# Nanobody substitutions at a helical site on an AbiEii/AbiGii family toxin

A protein surface that mixes charged side chains with small and nonpolar ones poses a chemical problem: a binder must cover the nonpolar parts closely without stranding polar groups away from water. The target here, a nucleotidyl transferase of the AbiEii/AbiGii toxin family from Hyphomicrobiales, presents such a surface, mostly on helices. The binder is a nanobody of 113 residues.

Target sequence: MQTSSRPPDTSVTVLSARRTFWEKATALHAEAHRPAESPTPQYFSRHYYDLAMLLNTEGGKAAATDFDLLAQVAKHKTTFFRSGWSSYDTAKPGSLRLMPDEARIKDLRVDYRDTAPMMFDERPPTFDDILARIKEVQEAINK

Starting nanobody: EVQLVESGGGVVQPGGSLRLSCVASRIIPDLDAVAWYRQTPGNQRDWLATILGRGFKLYADSVKGRFTVSRDNAKNTVYLQMNSLRPEDTALYYCRDQIRKYWGQGTLVTVSS

Modelled complex:
């Protein structure tokens, strides 16, 4: 059943994009806390690309400073994720981790290069450009 | 007990400029995350721009290139510089502290010939 009292097309689209931004951002946060002995999942580099591209969209830009929505998404993920290392309770301004651990960047860059033919137009950003954008946002949120 | 106060609204001709100010009326250690919104009658508040921490800025497509958000930490004030104003920019403009969730009372901008 439809629960919205407003025209659903524009409002629903914005809310969906805003929630998607933080769902991906909190996945990056959890990944940043992955134990050193646990390997980076295959295809995980896509999530860095997706987050960076969402920052070019209206919904993603609006979402990036909606910390209420961040808190809602982090609380939801705490309920459904049983990992002791994902650290969703620290996914908030001041302690948000979007950047991968330094030791993982080489593997993620290779993963990104290997997946690029399936994802992109003619001139995709480099993985380092993606990380530079993500680092800028992380530093702004954490201050 | 912390309040935000907008000022700088007024009547301006199309193509004109205005600068809005958002001042914390009580001591806030910093205005770490401030956003500007606007609202026309019968519509939701539309997000326009945000300034974060070290000066990271985001803009809605409808105002990018025309509006600039900035901060003066010494005055605990955030500004919205609005250039090339159009009649559709007529609205009540609000600032919001995105961390503490306080809204200002709004300042009216009217763009009319």
């Amino acid at each position: 059943m439809q629960t919205s009292s407003r025209p659903p097309d524009t409002s629903v689209t914005v809310l969906s994009a805003r929630r998607t931004f933080w769902e991906k951002a909190t996945a990056l946060h959890a990944e940043a806390h992955r134990p050193a002995e646990s390997p980076t999942p295959q295809y995980f580099s896509r999530h860095y690309y997706d987050l960076a591209m969402l920052l070019n969209t209206e919904g993603g830009k609006a979402a990036a400073t909606d910390f209420d929505l961040l808190a809602q998404v982090a609380k939801h993920k705490t309920t459904f994720f049983r990992s002791g290392w994902s650290s969703y309770d620290t996914a908030k301004p001041g302690s948000l981790r979007l950047m991968p651990d330094e030791a993982r960047i080489k593997d993620l860059r290779v993963d990104y290069r290997d997946t690029a033919p399936m994802m992109f137009d003619e001139r995709p950003p480099t993985f380092d450009d993606i990380l530079a954008r993500i680092k800028e946002v992380q530093e702004a949120i954490n201050k | 007990e912390v309040q935000l106060v907008e000022s700088g609204g007024g009547v301006v001709q199309p193509g004109g400029s205005l600068r809005l100010s958002c001042v914390a009326s009580r001591i806030i250690p910093d205005l770490d995350a401030v956003a500007w919104y606007r609202q026309t009658p019968g519509n939701q508040r539309d997000w326009l721009a945000t300034i974060l921490g070290r000066g990271f800025k985001l803009y809605a497509d409808s105002v990018k290139g025309r509006f600039t958000v900035s901060r003066d930490n010494a005055k605990n004030t955030v500004y919205l510089q609005m250039n090339s104003l159009r009649p559709e920019d007529t609205a009540l403009y609000y600032c919001r502290d995105q961390i503490r969730k306080y809204w200002g009372q709004g300042t009216l901008v009217t763009v009319s010939s």

All structures and effects on binding are computed from a model's assessment of the interface, and none is measured. Residues are numbered sequentially along each chain, without an antibody numbering scheme. Substitutions are always in the nanobody, and each mutant is compared with the template, the best design up to that point.

## CDR2 over target Thr65 and Ala140

The first mutant changes threonine 50 to tyrosine and leucine 52 to valine. Thr50 packs against target Thr65 and hydrogen-bonds to it, while Leu52 touches target Thr65 and Ala140. The pair gives a large predicted loss and is not kept. No reliable pose emerges, so a bulky ring at 50 and a shortened side chain at 52 are both suspects.

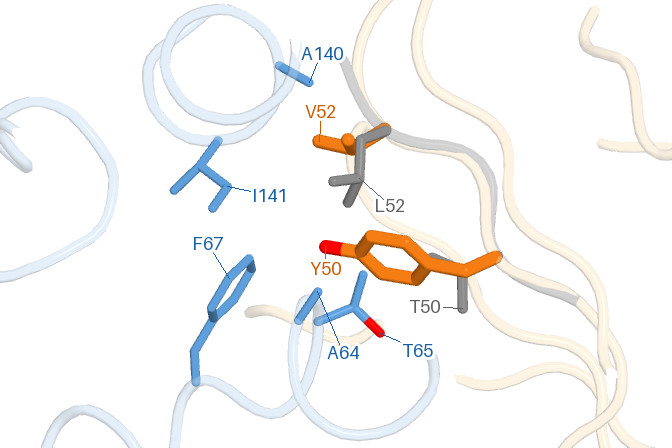
Tyr50 and Val52 are overlaid on the template pose near target Thr65 and Ala140, with old side chains gray, new ones orange and target residues blue. Here and below, any dashes link polar atoms that lie close in one sampled model; some don't hold up in repeat predictions, and the text doesn't count them.

Changing only threonine 50 to leucine removes the hydroxyl from the contact with target Thr65. This is computed to be highly unfavorable, and the template stands. The binder again has no dependable placement, which suggests that the position needs its hydrogen bond, a compact side chain, or both.

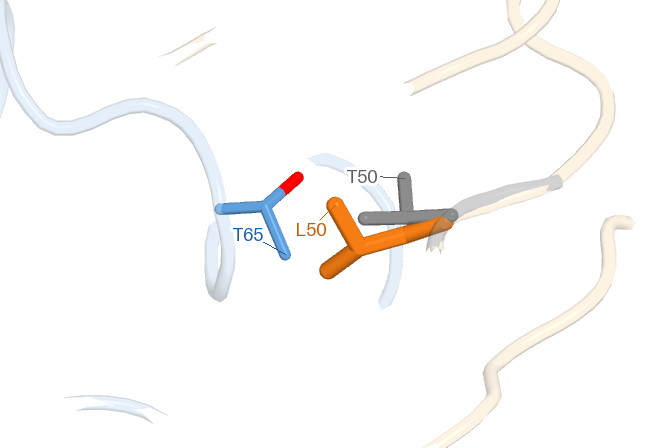
Leu50 is overlaid on the template pose beside target Thr65.

The next substitution, leucine 52 to phenylalanine, enlarges the side chain lying against target Thr65 and Ala140. Predicted affinity increases sharply, and this mutant becomes the template. The ring packs on target Ala140 and Ile141. Framework Trp47 gains contact with target Thr65 and CDR3 Ile99 with target Pro93, although CDR1 Asp32 loses its salt bridge to target Lys143. Alanine's small side chain leaves room for a partner, and the ring probably fills it better than leucine does.

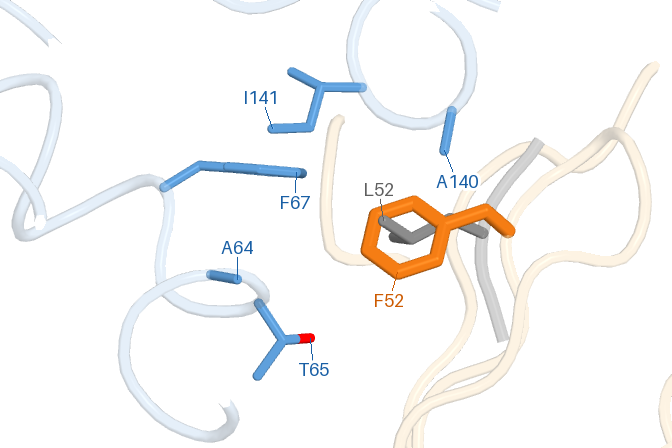
Leucine 52 to phenylalanine is shown among target Ala64, Thr65, Phe67, Ala140 and Ile141.

## Charged CDR3 residues and the CDR2 strands

In CDR3, arginine 96 to glycine is combined with lysine 101 to methionine. Both original residues form salt bridges with target Asp68. The mutant ranks far worse and is discarded. The binder adopts a different pose, in which Gly96 has no stable contact and Met101 lies against target Lys77 and Phe81. The positive charges may jointly hold the loop in place.

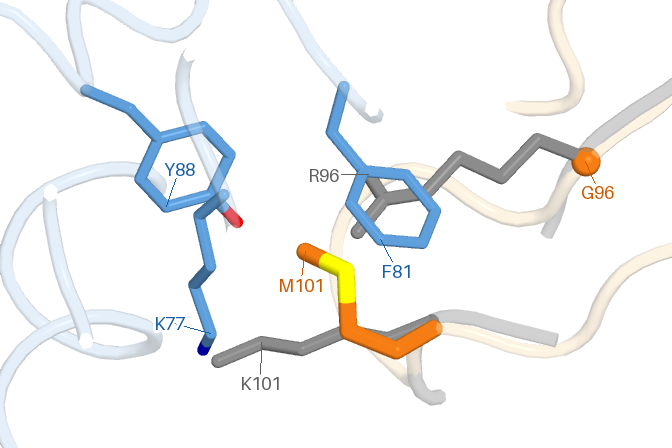
Gly96 and Met101 are shown with target Lys77, Phe81 and Tyr88, with the earlier binder overlaid on the mutant's pose.

Threonine 50 to serine is paired with tyrosine 59 to lysine. Thr50 hydrogen-bonds to target Thr65, and the Tyr59 backbone to target Lys61. The combination is predicted to weaken binding, so the template is unchanged. Both hydrogen bonds survive and Phe52 gains contact with target Thr65, so the contacts do not explain the loss. The missing threonine methyl or the added positive charge could be responsible.

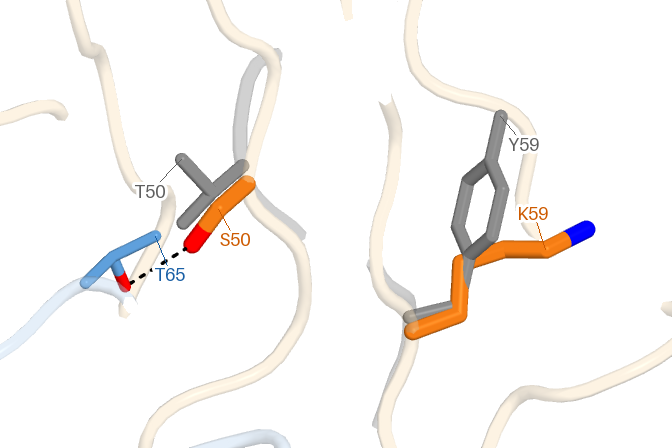
The Ser50 and Lys59 mutant is shown with target Thr65.

The next mutant changes phenylalanine 56 to leucine and leucine 58 to phenylalanine. Phe56 rests on target Arg133, Glu136, Val137 and Ala140, and Leu58 on target Lys61. The exchange is a predicted gain, and both substitutions enter the template. Leu56 keeps its predecessor's partners except target Arg133, while Phe58 covers target Ala64 as well as Lys61. The binder loses the Tyr59 hydrogen bond and Asp61 salt bridge to target Lys61, along with a hydrogen bond from Gln98 to target Thr65. Better nonpolar packing may outweigh these losses, though neither substitution is tested alone.

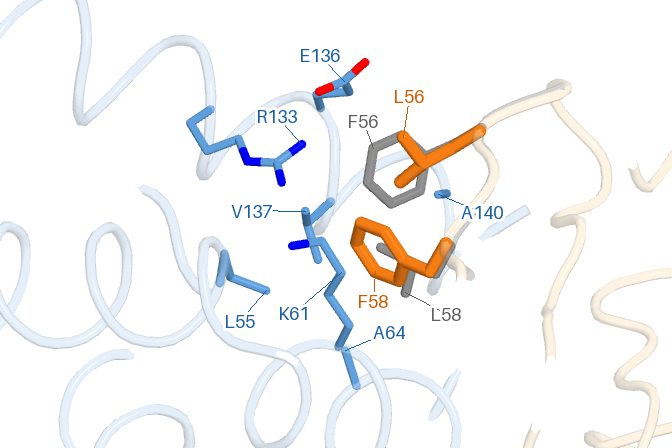
Leu56 and Phe58 are shown near target Lys61, Ala64, Arg133, Glu136, Val137 and Ala140.

Glycine 53, which has no consistent target contact, changes to arginine, while arginine 96, paired with target Asp68, changes to tyrosine. Predicted affinity decreases, and neither is retained. Arg53 lies against target Lys143, and Tyr96 only grazes target Asp68. The lost salt bridge and the meeting of like charges are both plausible costs.

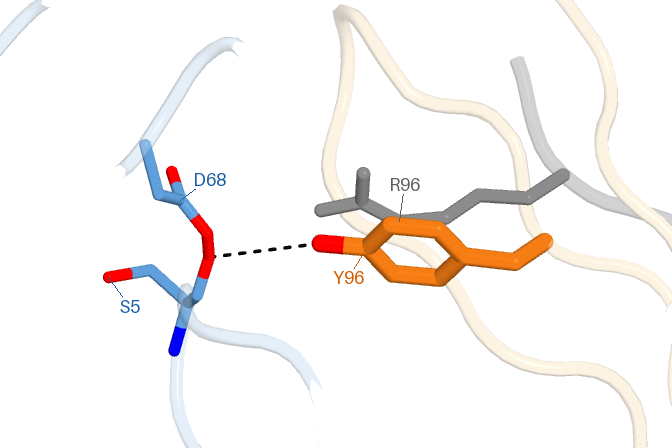
Arginine 96 to tyrosine is shown with target Ser5 and Asp68.

## The target surface from Lys61 to Asp68

Phenylalanine 58 to isoleucine is made together with glutamine 98 to leucine. Phe58 covers target Lys61 and Ala64, while Gln98 packs on target Thr65 and Phe67 and still hydrogen-bonds to the Thr65 backbone. The mutant ranks much worse and is set aside. Ile58 misses target Ala64, and Leu98 keeps the packing without the hydrogen bond. Thr50 also loses its packing on target Thr65, and Leu56 on target Val137. The Tyr59 and Asp61 interactions with target Lys61 return, but apparently cannot compensate.

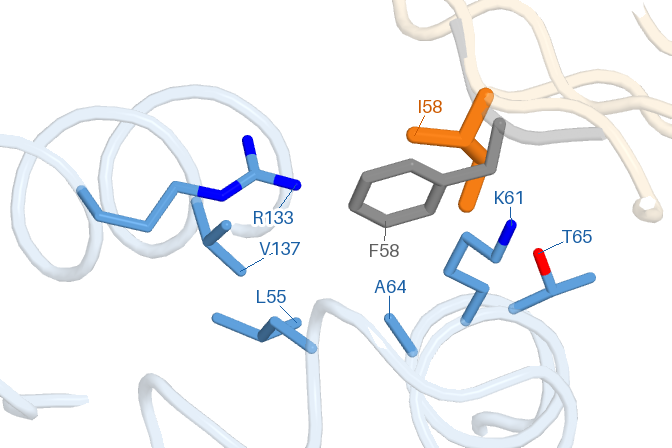
Phenylalanine 58 to isoleucine is shown near target Leu55, Lys61, Ala64 and Thr65.

Another mutant changes phenylalanine 58 to glutamine and arginine 96 to glycine, altering the contacts with target Lys61, Ala64 and Asp68. It is predicted to weaken binding greatly and is dropped. Without a trustworthy pose, the loss cannot be divided between the missing ring and the missing charge.

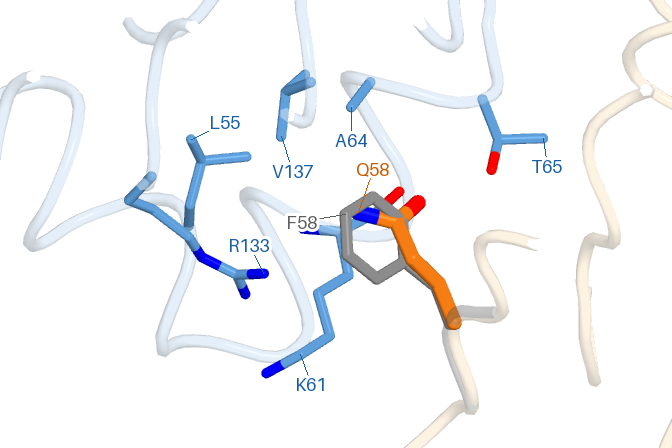
Gln58 is overlaid on the template pose near target Leu55, Lys61, Ala64 and Thr65.

Isoleucine 99 to methionine alters the CDR3 residue that packs on target Phe67 and Pro93. The computed effect is essentially neutral, and Ile99 stays. Methionine touches the same partners, suggesting that this nonpolar patch accepts either a branched or a flexible chain.

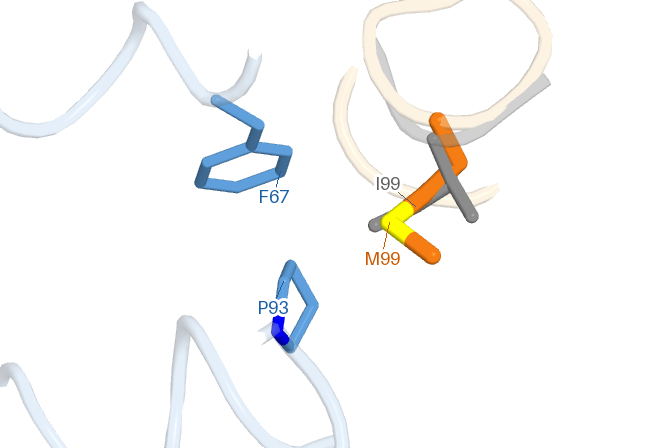
Isoleucine 99 to methionine is shown beside target Phe67 and Pro93.

Glutamine 98 to lysine replaces the amide that hydrogen-bonds to the target Thr65 backbone and packs on target Thr65 and Phe67. This is computed to be unfavorable, and the template keeps glutamine. Lys98 retains only the packing on target Thr65. Nearby, Trp47 replaces Asp61 in packing on target Glu58, and binder Lys64 approaches the like charge of target Lys61. Glutamine probably suits the site because it supplies both packing and a neutral hydrogen bond.

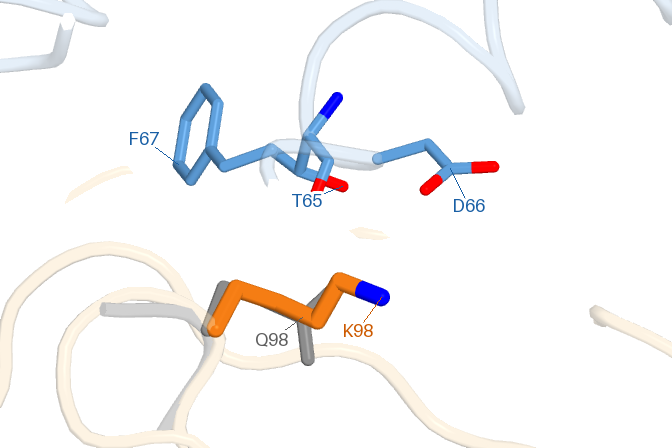
Glutamine 98 to lysine is shown with target Thr65, Asp66 and Phe67.

## The target's C-terminal end and the CDR2 contact face

Aspartate 32 to lysine in CDR1 is combined with arginine 54 to threonine in CDR2. Asp32 now makes only marginal contact with target Lys143, and Arg54 lies against target Glu139 and Lys143. The pair is predicted to strengthen binding and is adopted as the template. Lys32 packs on target Lys143, and Thr54 on target Ala140 and Lys143. Simple charge pairing does not explain a lysine meeting a lysine. Closer packing or removal of the arginine may help, but the contributions are not separated.

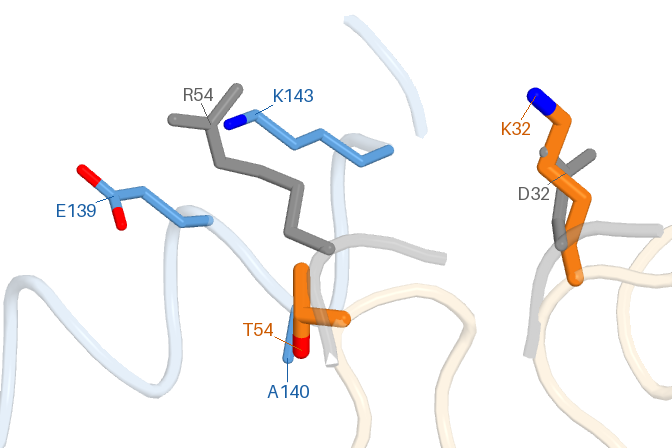
Lys32 and Thr54 are shown with target Glu139, Ala140 and Lys143.

Phenylalanine 52 to valine accompanies leucine 56 to lysine. Both original residues touch target Ala140, and Leu56 also reaches target Glu136 and Val137. A large predicted loss leaves the template in place. The complex has no well-defined pose, but shrinking one side chain and charging the other would plausibly disrupt the nonpolar cover over this helix.

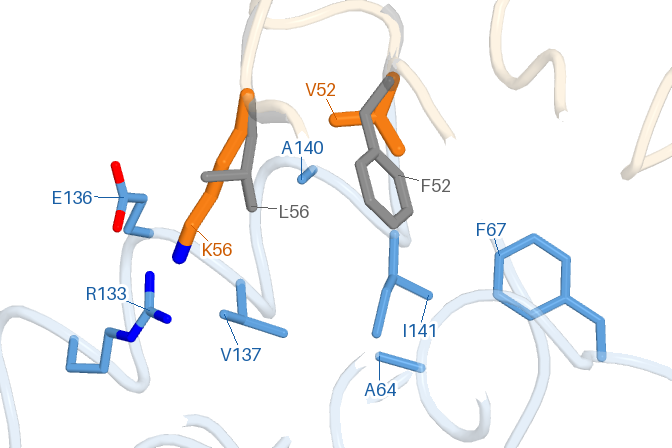
Val52 and Lys56 are overlaid on the template pose near target Glu136, Val137, Ala140 and Ile141.

Lysine 57 to threonine changes a CDR2 residue with no persistent target contact. The mutant ranks about level with the template, which is retained. Thr57 likewise makes no lasting contact, consistent with a side chain that points away from the target.

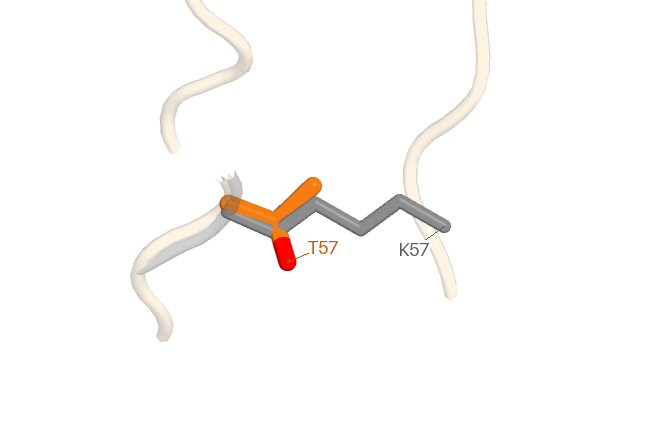
Lysine 57 to threonine is shown, with no target residue close enough to draw.

Phenylalanine 52 to tryptophan is paired with phenylalanine 58 to leucine. The original rings touch target Ala140 and target Lys61 and Ala64, respectively. Predicted affinity falls steeply, and the mutant is not adopted. Trp52 spreads across target Ala64, Thr65, Phe67, Ala140 and Ile141, while Leu58 touches only target Lys61. The Tyr59 and Asp61 interactions with target Lys61 reappear and Lys32 hydrogen-bonds to the target Lys143 backbone, but Gln98 loses its packing on target Thr65. Added contacts need not mean a better fit: tryptophan may crowd the site, and losing the ring at 58 may also cost.

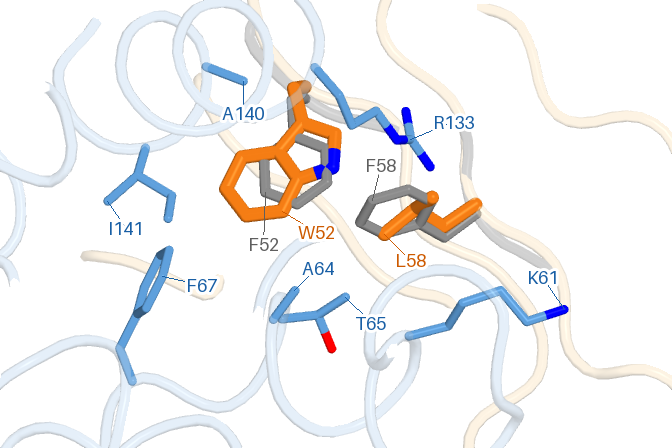
Trp52 and Leu58 are shown among target Lys61, Ala64, Thr65, Phe67, Ala140 and Ile141.

## The resulting interface

The best design overall carries Lys32, Phe52, Thr54, Leu56 and Phe58. It ranks far better than the starting nanobody, and its interface is predicted with confidence.

Final nanobody: EVQLVESGGGVVQPGGSLRLSCVASRIIPDLKAVAWYRQTPGNQRDWLATIFGTGLKFYADSVKGRFTVSRDNAKNTVYLQMNSLRPEDTALYYCRDQIRKYWGQGTLVTVSS

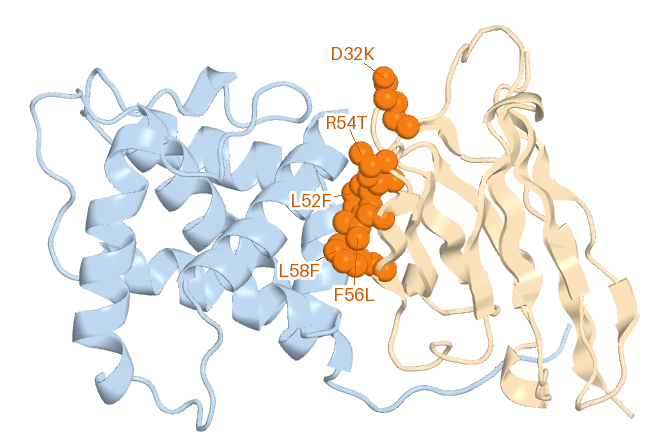
The final complex is shown with the target pale blue, the binder pale orange and the side chains that differ from the start as orange spheres.

The predictions favor nonpolar cover of the target's small residues: phenylalanine at 52 over Ala140, leucine at 56 beside Val137, and phenylalanine at 58 over Lys61 and Ala64. Framework Trp47, never varied, also packs on target Lys61 and Ala62. Around target Thr65, the preferred partners are the compact hydroxyl-bearing Thr50 and the neutral amide of Gln98. Target Asp68 appears to want the positive charges of Arg96 and Lys101, while target Phe67 and Pro93 accept isoleucine or methionine at 99. Lys32 and Thr54 are favored as a pair near target Lys143, and position 57 tolerates threonine.

The clearest substitutions to avoid, each computed to be unfavorable alone, are leucine at 50 and lysine at 98. Evidence from paired substitutions also argues against tyrosine or serine at 50, valine or tryptophan at 52, lysine at 56, and removing the ring at 58 or the charges facing target Asp68.